# Reading an Interface: A Nanobody on a Carrier Domain

## The target and its site

The target is a carrier domain-containing protein from Tsuneonella, and the sequence shown may be one domain of it. Carrier domains typically hold reaction intermediates on a flexible arm while partner enzymes work on them.

Target sequence: MLESVGLGGDGDEAIAIENAFARFGVDVPIEDAPKWVTVGDVWSSLCRIVPRAPDQPDAFLRFCTALACESSVDPRLVDQDSRLLV

The binder is a nanobody, a single antibody domain that makes contact mainly through three loops, CDR1, CDR2 and CDR3. Its residues are numbered sequentially along the chain shown, not by an antibody scheme.

Starting binder sequence: QVQLVESGGGLVQPGGSLRLSCAASGSTLDNYYSGWYRQAPGKQRELVAHIWLGVLITYADSVKGRFTISRDNAKNTVYLQMNSLKPEDTAVYYCNERSGEITDGYLPTRGAIDSWGQGTQVTVSS

Modelled complex:
């Protein structure tokens, strides 16, 4: 499993996270942002807004695919403990 | 329509310092992203530093500890303080700002204005 999605070095965690929320049709909850360190932190924020997200087929993979669009990592290797930034 | 004007670039010796400024005009929307990017000849544009959602600051590894991004909301101006400059920092530096209408603590995915400056040259020459 990846230790990090690799955002923030030359990547765009802002764009990646905005894309992930947009993929699920919801806006970014600004007050949650200071707590985001890992992929799981952002996923938890999304699931609070879209409680049925975990019930969708491949939902976490779709979320990670949106996050990884600004990096070269394979989204299938991402888990909730993966860090957002290097 | 947001207009961004960079200033503060120039020629400096290695180890020197420069402070870049990016002044924004023409928008009443809330700024939620301010960033500095750079592009050296023959290379892709790369992130240098950004402030996202007012609180999330990120630096490229190559500039951590040497560069500081800050924003003065009253002046609609974002700054990049560059210390301990190296020849590798030579590039055109661009500012990028994103503004939108924040509602009830949520950043909407639509209606954001994404603006770029025309760039300012920084040259670090021994």
């Amino acid at each position: 499993m990846l230790e990090s999605v690799g955002l923030g070095g030359d990547g765009d965690e802002a764009i990646a996270i905005e894309n992930a929320f947009a993929r699920f049709g919801v806006d970014v909850p600004i007050e949650d942002a200071p707590k985001w360190v890992t992929v799981g932190d952002v996923w938890s924020s999304l699931c609070r807004i879209v409680p049925r997200a975990p019930d969708q087929p491949d939902a976490f993979l779709r979320f990670c695919t949106a996050l990884a669009c600004e990096s070269s990592v394979d989204p299938r290797l991402v888990d909730q403990d993966s860090r957002l930034l290097v | 329509q947001v207009q961004l004007v960079e200033s503060g670039g120039g020629l400096v010796q290695p180890g020197g310092s420069l402070r870049l400024s990016c002044a924004a005009s023409g928008s009443t929307l809330d700024n939620y992203y301010s960033g500095w990017y750079r592009q050296a000849p023959g290379k892709q544009r790369e992130l240098v530093a950004h402030i996202w959602l007012g609180v999330l600051i990120t630096y490229a590894d190559s500039v951590k500890g040497r560069f500081t991004i800050s924003r003065d909301n009253a002046k609609n101006t974002v700054y990049l303080q560059m210390n301990s400059l190296k020849p590798e920092d030579t590039a055109v530096y661009y500012c990028n700002e994103r503004s939108g209408e924040i509602t009830d603590g949520y950043l909407p995915t639509r209606g954001a204005i994404d603006s770029w400056g025309q760039g300012t040259q920084v040259t670090v020459s021994s």

The site combines two kinds of surface. Target residues Ala14, Ile17, Ile30, Ala33, Pro34 and Trp36 offer greasy patches, while Glu13, Glu18 and Asp27 add negative charge. In the starting model, the binder's CDR2 lies over much of the greasy surface, with His50 and Thr58 hydrogen-bonding to target Glu13. CDR3 runs beside the target's 27–30 stretch, where backbone pairs with backbone.

The structures and the binding effects described here are all computed, not measured. Whether any of these designs binds in reality is unknown.

## CDR3 at 105 and CDR2 at 59

The first round makes one substitution in CDR3, Gly105 to Trp. It is predicted to be severely damaging, so the starting design remains the running best. Gly105 has no side chain, and its backbone hydrogen-bonds with the backbone of target Ile30. With Trp there, the model no longer places the residue dependably against the target. A likely reason is size: a bulky ring is brought into a place that held none.

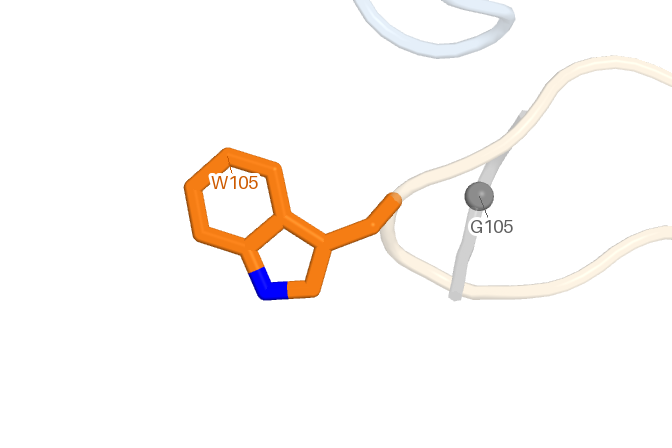
Gly105 to Trp, laid onto the earlier design's pose, with the old side chain gray, the new one orange and target residues blue, though none is close enough to be drawn. These views use one predicted model apiece and draw its polar contacts as dashes; a bond that most other predictions lack is treated as absent in the text.

Next comes Tyr59 to Met, in CDR2. This substitution is predicted to be advantageous, and Met59 is carried forward into a new running best. Yet residue 59 hardly reaches the target, coming only near Gly8 both before and after. The changes appear elsewhere: the binder's Tyr33 now hydrogen-bonds to target Asp12 and touches it, as does Leu47 by contact alone, while Trp52 loses its contact with Glu18 and Val55 its contact with Pro34. These mixed shifts don't clearly explain the gain.

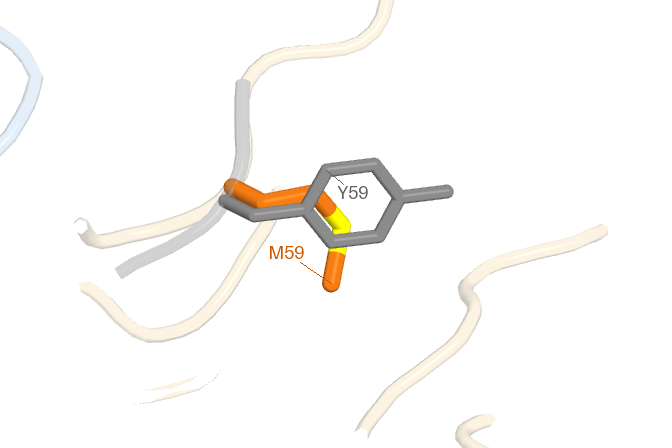
Tyr59 to Met in CDR2, with no target residue close enough to be drawn.

## CDR1 and CDR3 side by side

This round pairs Tyr32 to Ser in CDR1 with Ile102 to Asn in CDR3. Together they bring a large predicted loss, and the running best stands. Before the change, Tyr32 only grazes target Glu18, whereas Ile102 rests against target Ile30. Afterwards neither new residue has a dependable position. Putting polar Asn where a greasy side chain met a greasy partner may contribute, but the round can't separate the two substitutions.

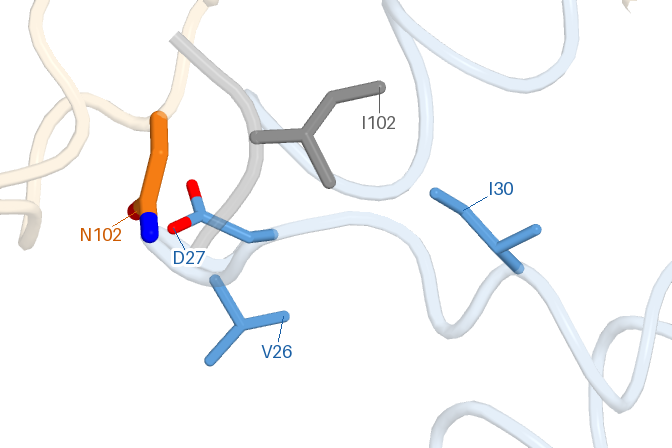
Ile102 to Asn, laid onto the earlier design's pose, near target Val26, Asp27 and Ile30.

Two CDR3 residues change next, Tyr106 to His and Thr109 to Ala. The pair is predicted to weaken binding greatly, and neither is kept. Tyr106 had broad contact with target Asp27, Val28, Pro29 and Ile49. Thr109 touched Ala22 and Asp27, and its side chain hydrogen-bonded to Asp27 and to the backbone of Val26, while its own backbone also bonded to Asp27. The new residues have no reliable placement. Ala cannot make side-chain hydrogen bonds, which may be part of the cost; the share due to His106 remains unknown.

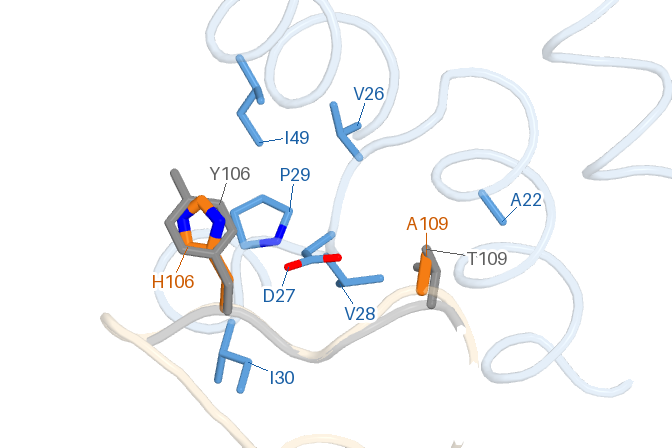
Tyr106 to His and Thr109 to Ala, beside target Ala22, Val26, Asp27, Val28, Pro29, Ile30 and Ile49.

Back in CDR1, Tyr33 to Asn is tested alone. The modelled interaction gets much weaker, so Tyr33 stays. That Tyr contacts target Asp12 and Ala14 and hydrogen-bonds to Asp12, but Asn33 finds no settled pose. Asn is smaller and lacks the aromatic ring, so lost contact surface is a plausible cause.

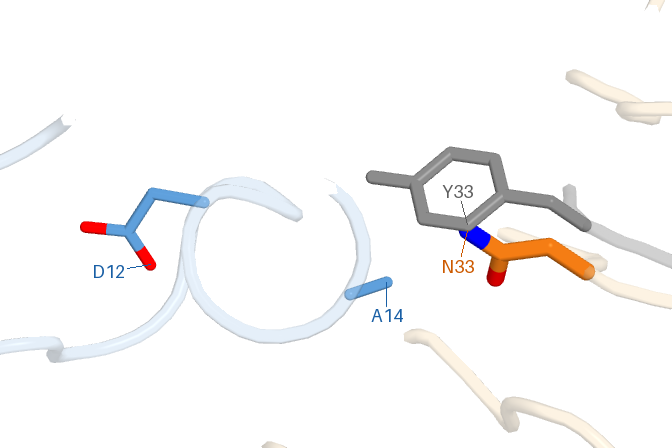
Tyr33 to Asn in CDR1, near target Asp12 and Ala14.

## The CDR2 face

In CDR2, Leu56 to Arg is predicted to be tolerated, with binding about level, and the running best keeps Leu56. The Leu sits against target Ala33 and Pro34. Arg56 instead forms a salt bridge with target Glu13, and its side chain hydrogen-bonds to the backbone of Ala33 and Trp36 while touching both residues. Trp52 also gains contact with Glu13 and Glu18, and Val55 with Pro34. Against this, Tyr33 and Leu47 lose their contacts with Asp12. The gains and losses may roughly cancel.

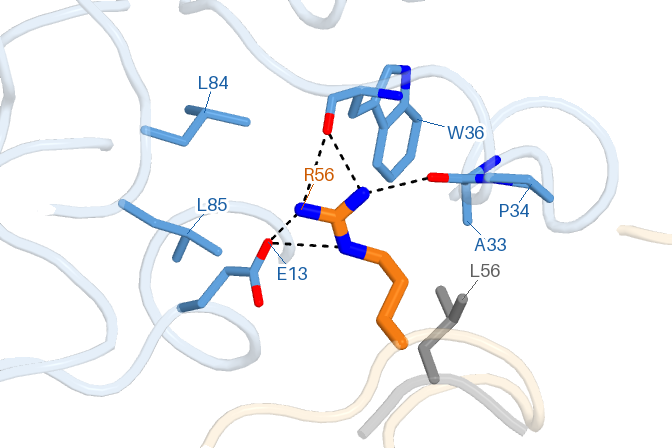
Leu56 to Arg in CDR2, near target Glu13, Ala33, Pro34, Trp36, Leu84 and Leu85.

Leu53 to Lys, also in CDR2, gives a large predicted loss and is set aside. Leu53 lies on target Ile30, greasy against greasy. Lys53 has no trustworthy pose, perhaps because a charged group is poorly suited to that greasy contact.

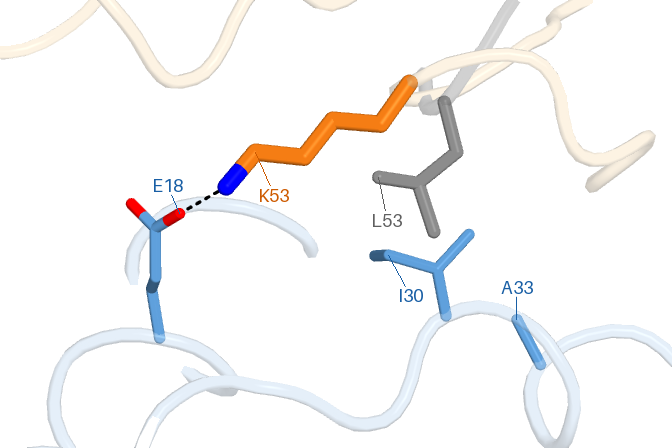
Leu53 to Lys in CDR2, near target Glu18, Ile30 and Ala33.

## CDR3 at 107 and 108

Now CDR3 receives Leu107 to Arg. The substitution is predicted to be strongly damaging, leaving the running best as it was. Leu107 touches target Glu18, Val28 and Ile30, and its backbone pairs with that of Val28. Arg107 cannot be placed with confidence, even with an acidic residue nearby. The likely problem is charge replacing a side chain that met Val28 and Ile30.

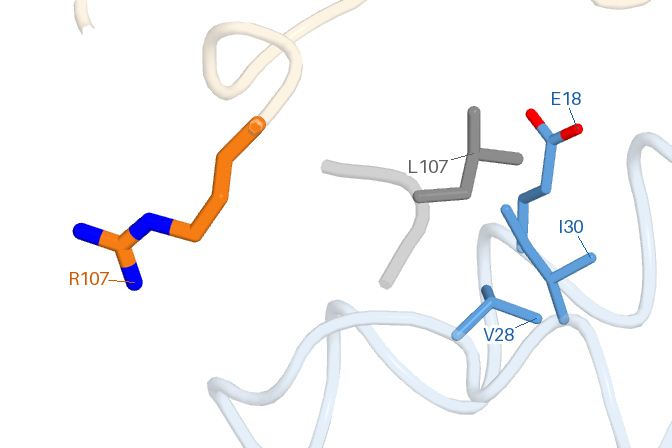
Leu107 to Arg, laid onto the earlier design's pose, near target Glu18, Val28 and Ile30.

One residue along, Pro108 to Ser is predicted to strengthen binding by a large margin. Ser108 joins Met59 in the new running best. Neither Pro nor Ser does more than skim target Asp27. Elsewhere, the binder's Arg98 gains contact with target Ile15, while Tyr33 and Leu47 again lose theirs with Asp12. Nothing in these contacts accounts for so large an effect. Ser does free the backbone from proline's ring, but whether that matters here is a guess.

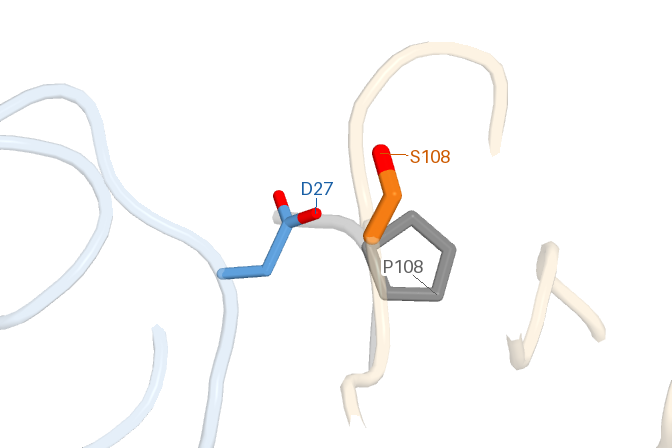
Pro108 to Ser in CDR3, near target Asp27.

## CDR1 at 33, CDR2 at 52 and 56

Position 33 is revisited with Tyr33 to Arg. Again there is a large predicted loss, and Tyr33 remains. In the current model Tyr33 rests on target Ala14. Arg33 trades that contact for a salt bridge with target Asp12. Trp52 gains contact with Val28 and Val55 with Ala33, but His50 loses its hydrogen bond to Glu13, Leu56 its contact with Ala33, and Arg98 its contact with Ile15. The new charge pair apparently doesn't repay what is given up.

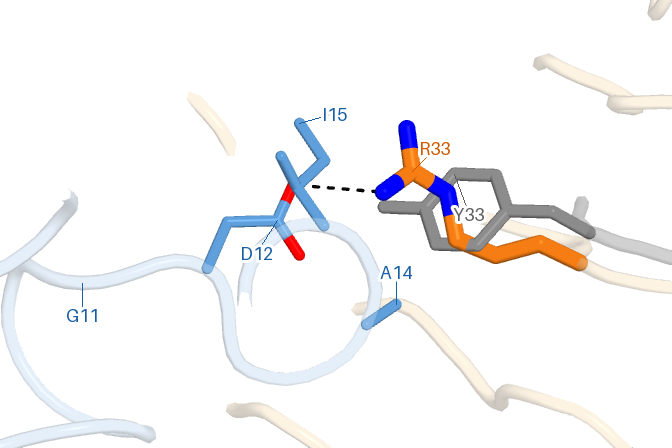
Tyr33 to Arg in CDR1, near target Gly11, Asp12, Ala14 and Ile15.

Two CDR2 substitutions then arrive together, Trp52 to Tyr and Leu56 to Arg. The pair is predicted to be advantageous, and both enter the running best alongside Met59 and Ser108. Trp52 had touched target Ala14, Ile17 and Trp36 and hydrogen-bonded to Glu18. Tyr52 keeps that hydrogen bond, adds one from its side chain to the backbone of Ala14, and lies against Glu13, Ala14, Ile17 and Glu18. Arg56 again forms its salt bridge with Glu13 and its hydrogen bonds to the backbone of Ala33 and Trp36. The added polar contacts plausibly help. Arg56 alone was neutral in an earlier background, and Tyr52 hasn't been tried alone, so the credit stays shared.

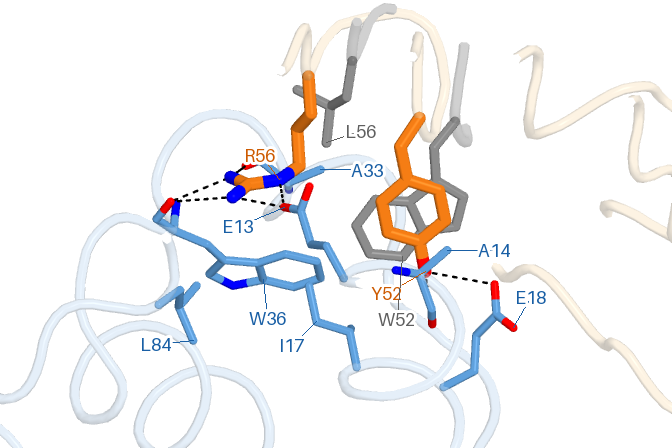
Trp52 to Tyr and Leu56 to Arg in CDR2, near target Glu13, Ala14, Ile17, Glu18, Ala33, Trp36 and Leu84.

## CDR3 at 110

Here Arg110 to Asn leaves predicted binding about the same, and Arg110 is retained. Arg110 forms a salt bridge with target Asp27; Asn110 has no lasting contact with the target, and Leu47 also loses its touch on Gly8. The salt bridge seems to contribute little overall.

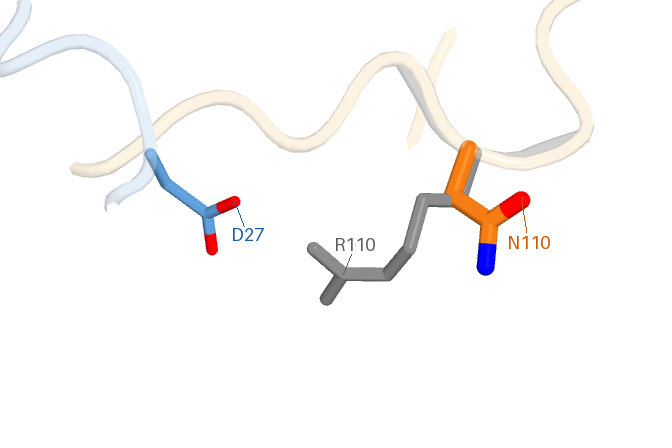
Arg110 to Asn in CDR3, near target Asp27.

A second substitution at this position, Arg110 to Lys, is likewise predicted to be tolerated, with no real change, and it isn't adopted. Lys keeps the positive charge yet makes no steady contact with the target. This fits the same inference: the position can lose its link to Asp27 at little predicted cost.

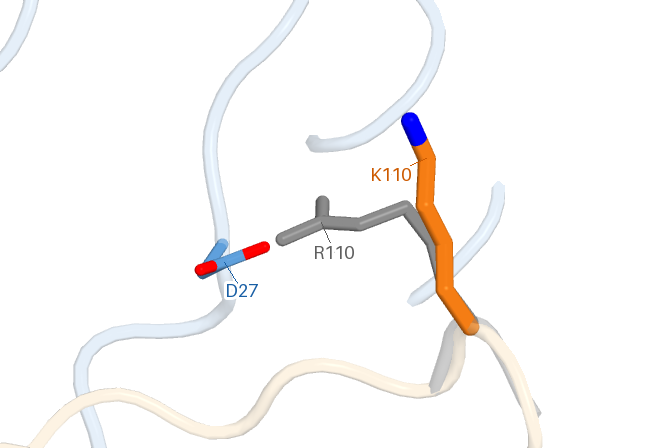
Arg110 to Lys in CDR3, near target Asp27.

## CDR1, CDR2 and CDR3 revisited

Tyr33 to Phe in CDR1 is combined with Ile102 to Arg in CDR3. The modelled interaction gets far weaker, and both are dropped. Phe33 still rests on target Ala14, and Arg102 still lies against target Ile30. What disappears is His50's contact with Glu13 and Thr58's hydrogen bond to it. A charge set against greasy Ile30 is one suspect, but the two substitutions can't be told apart.

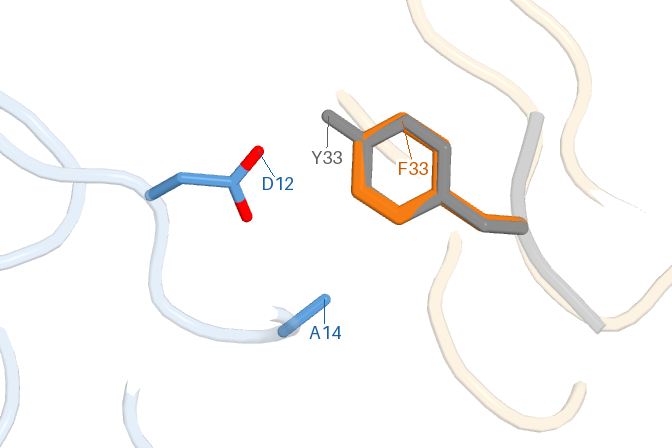
Tyr33 to Phe in CDR1, near target Asp12 and Ala14.

In CDR2, Leu53 to Trp also carries a large predicted loss, so Leu53 stays. Leu53 touches target Ile30, Ala33 and Trp36. Trp53 touches these plus Ala14 and Ile17, and Tyr32 and Tyr52 gain hydrogen bonds to Glu18 and Glu13, while Arg98 meets Ile15. However, His50 loses its hold on Glu13, and Tyr52 its bond to the backbone of Ala14. The larger ring may disturb its neighbors; more contact isn't automatically better.

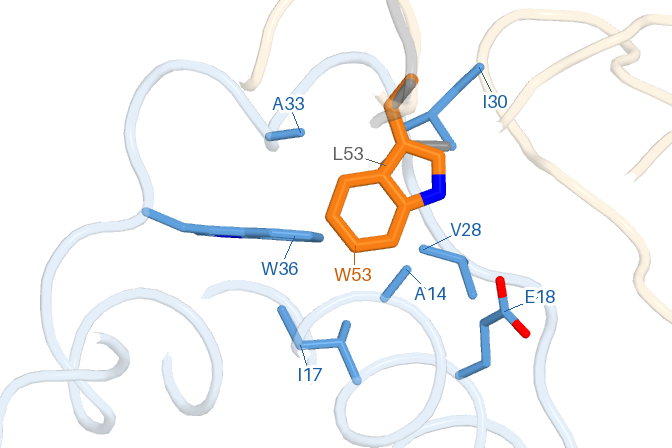
Leu53 to Trp in CDR2, near target Ala14, Ile17, Glu18, Val28, Ile30, Ala33 and Trp36.

Asp114 to Glu, in CDR3, is predicted to make no real difference, and Asp114 is kept. Neither residue has steady contact with the target, and the charge is unchanged, so a flat result is unsurprising.

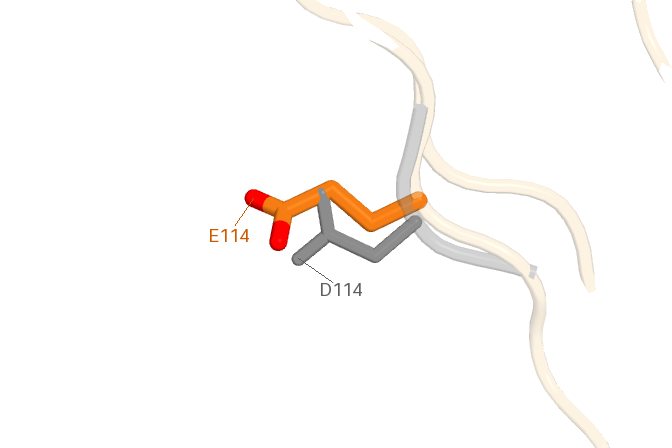
Asp114 to Glu in CDR3, with no target residue close enough to be drawn.

## The final design

The overall best design carries Tyr59 to Met, Pro108 to Ser, Trp52 to Tyr and Leu56 to Arg. Its predicted binding is far stronger than that of the start.

Final binder sequence: QVQLVESGGGLVQPGGSLRLSCAASGSTLDNYYSGWYRQAPGKQRELVAHIYLGVRITMADSVKGRFTISRDNAKNTVYLQMNSLKPEDTAVYYCNERSGEITDGYLSTRGAIDSWGQGTQVTVSS

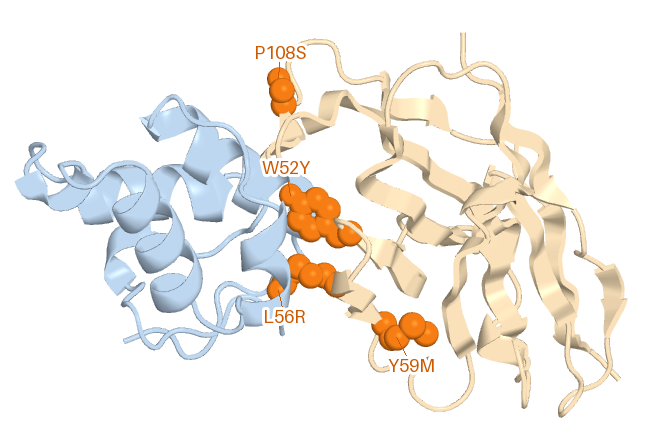
The whole final complex, with the target pale blue, the binder pale orange and the side chains that differ from the start shown as orange spheres.

## What this target wants from a binder

The predictions favor a greasy, medium-sized side chain at 53, over target Ile30, Ala33 and Trp36: both charged Lys and bulky Trp cost heavily. Leu also suits 107, where Arg fails. At 105, Gly is favored over Trp beside the Ile30 backbone.

At 33, Tyr is the safe choice over target Ala14. Asn and Arg each fail alone, while Phe remains unresolved because it was tried only with Arg102. Ile102, Tyr106 and Thr109 also look worth keeping, though their replacements were tested only in pairs.

The target's acidic residues reward polar or positive partners selectively. Tyr52 and Arg56 together are favored near Glu13 and Glu18, but a salt bridge doesn't rescue Arg33, and losing one at 110 costs little. Charge is best added where it doesn't displace a productive greasy or aromatic contact.

Met59 and Ser108 are favored even though their direct contacts explain little, a reminder that residues at the edge of an interface deserve testing too.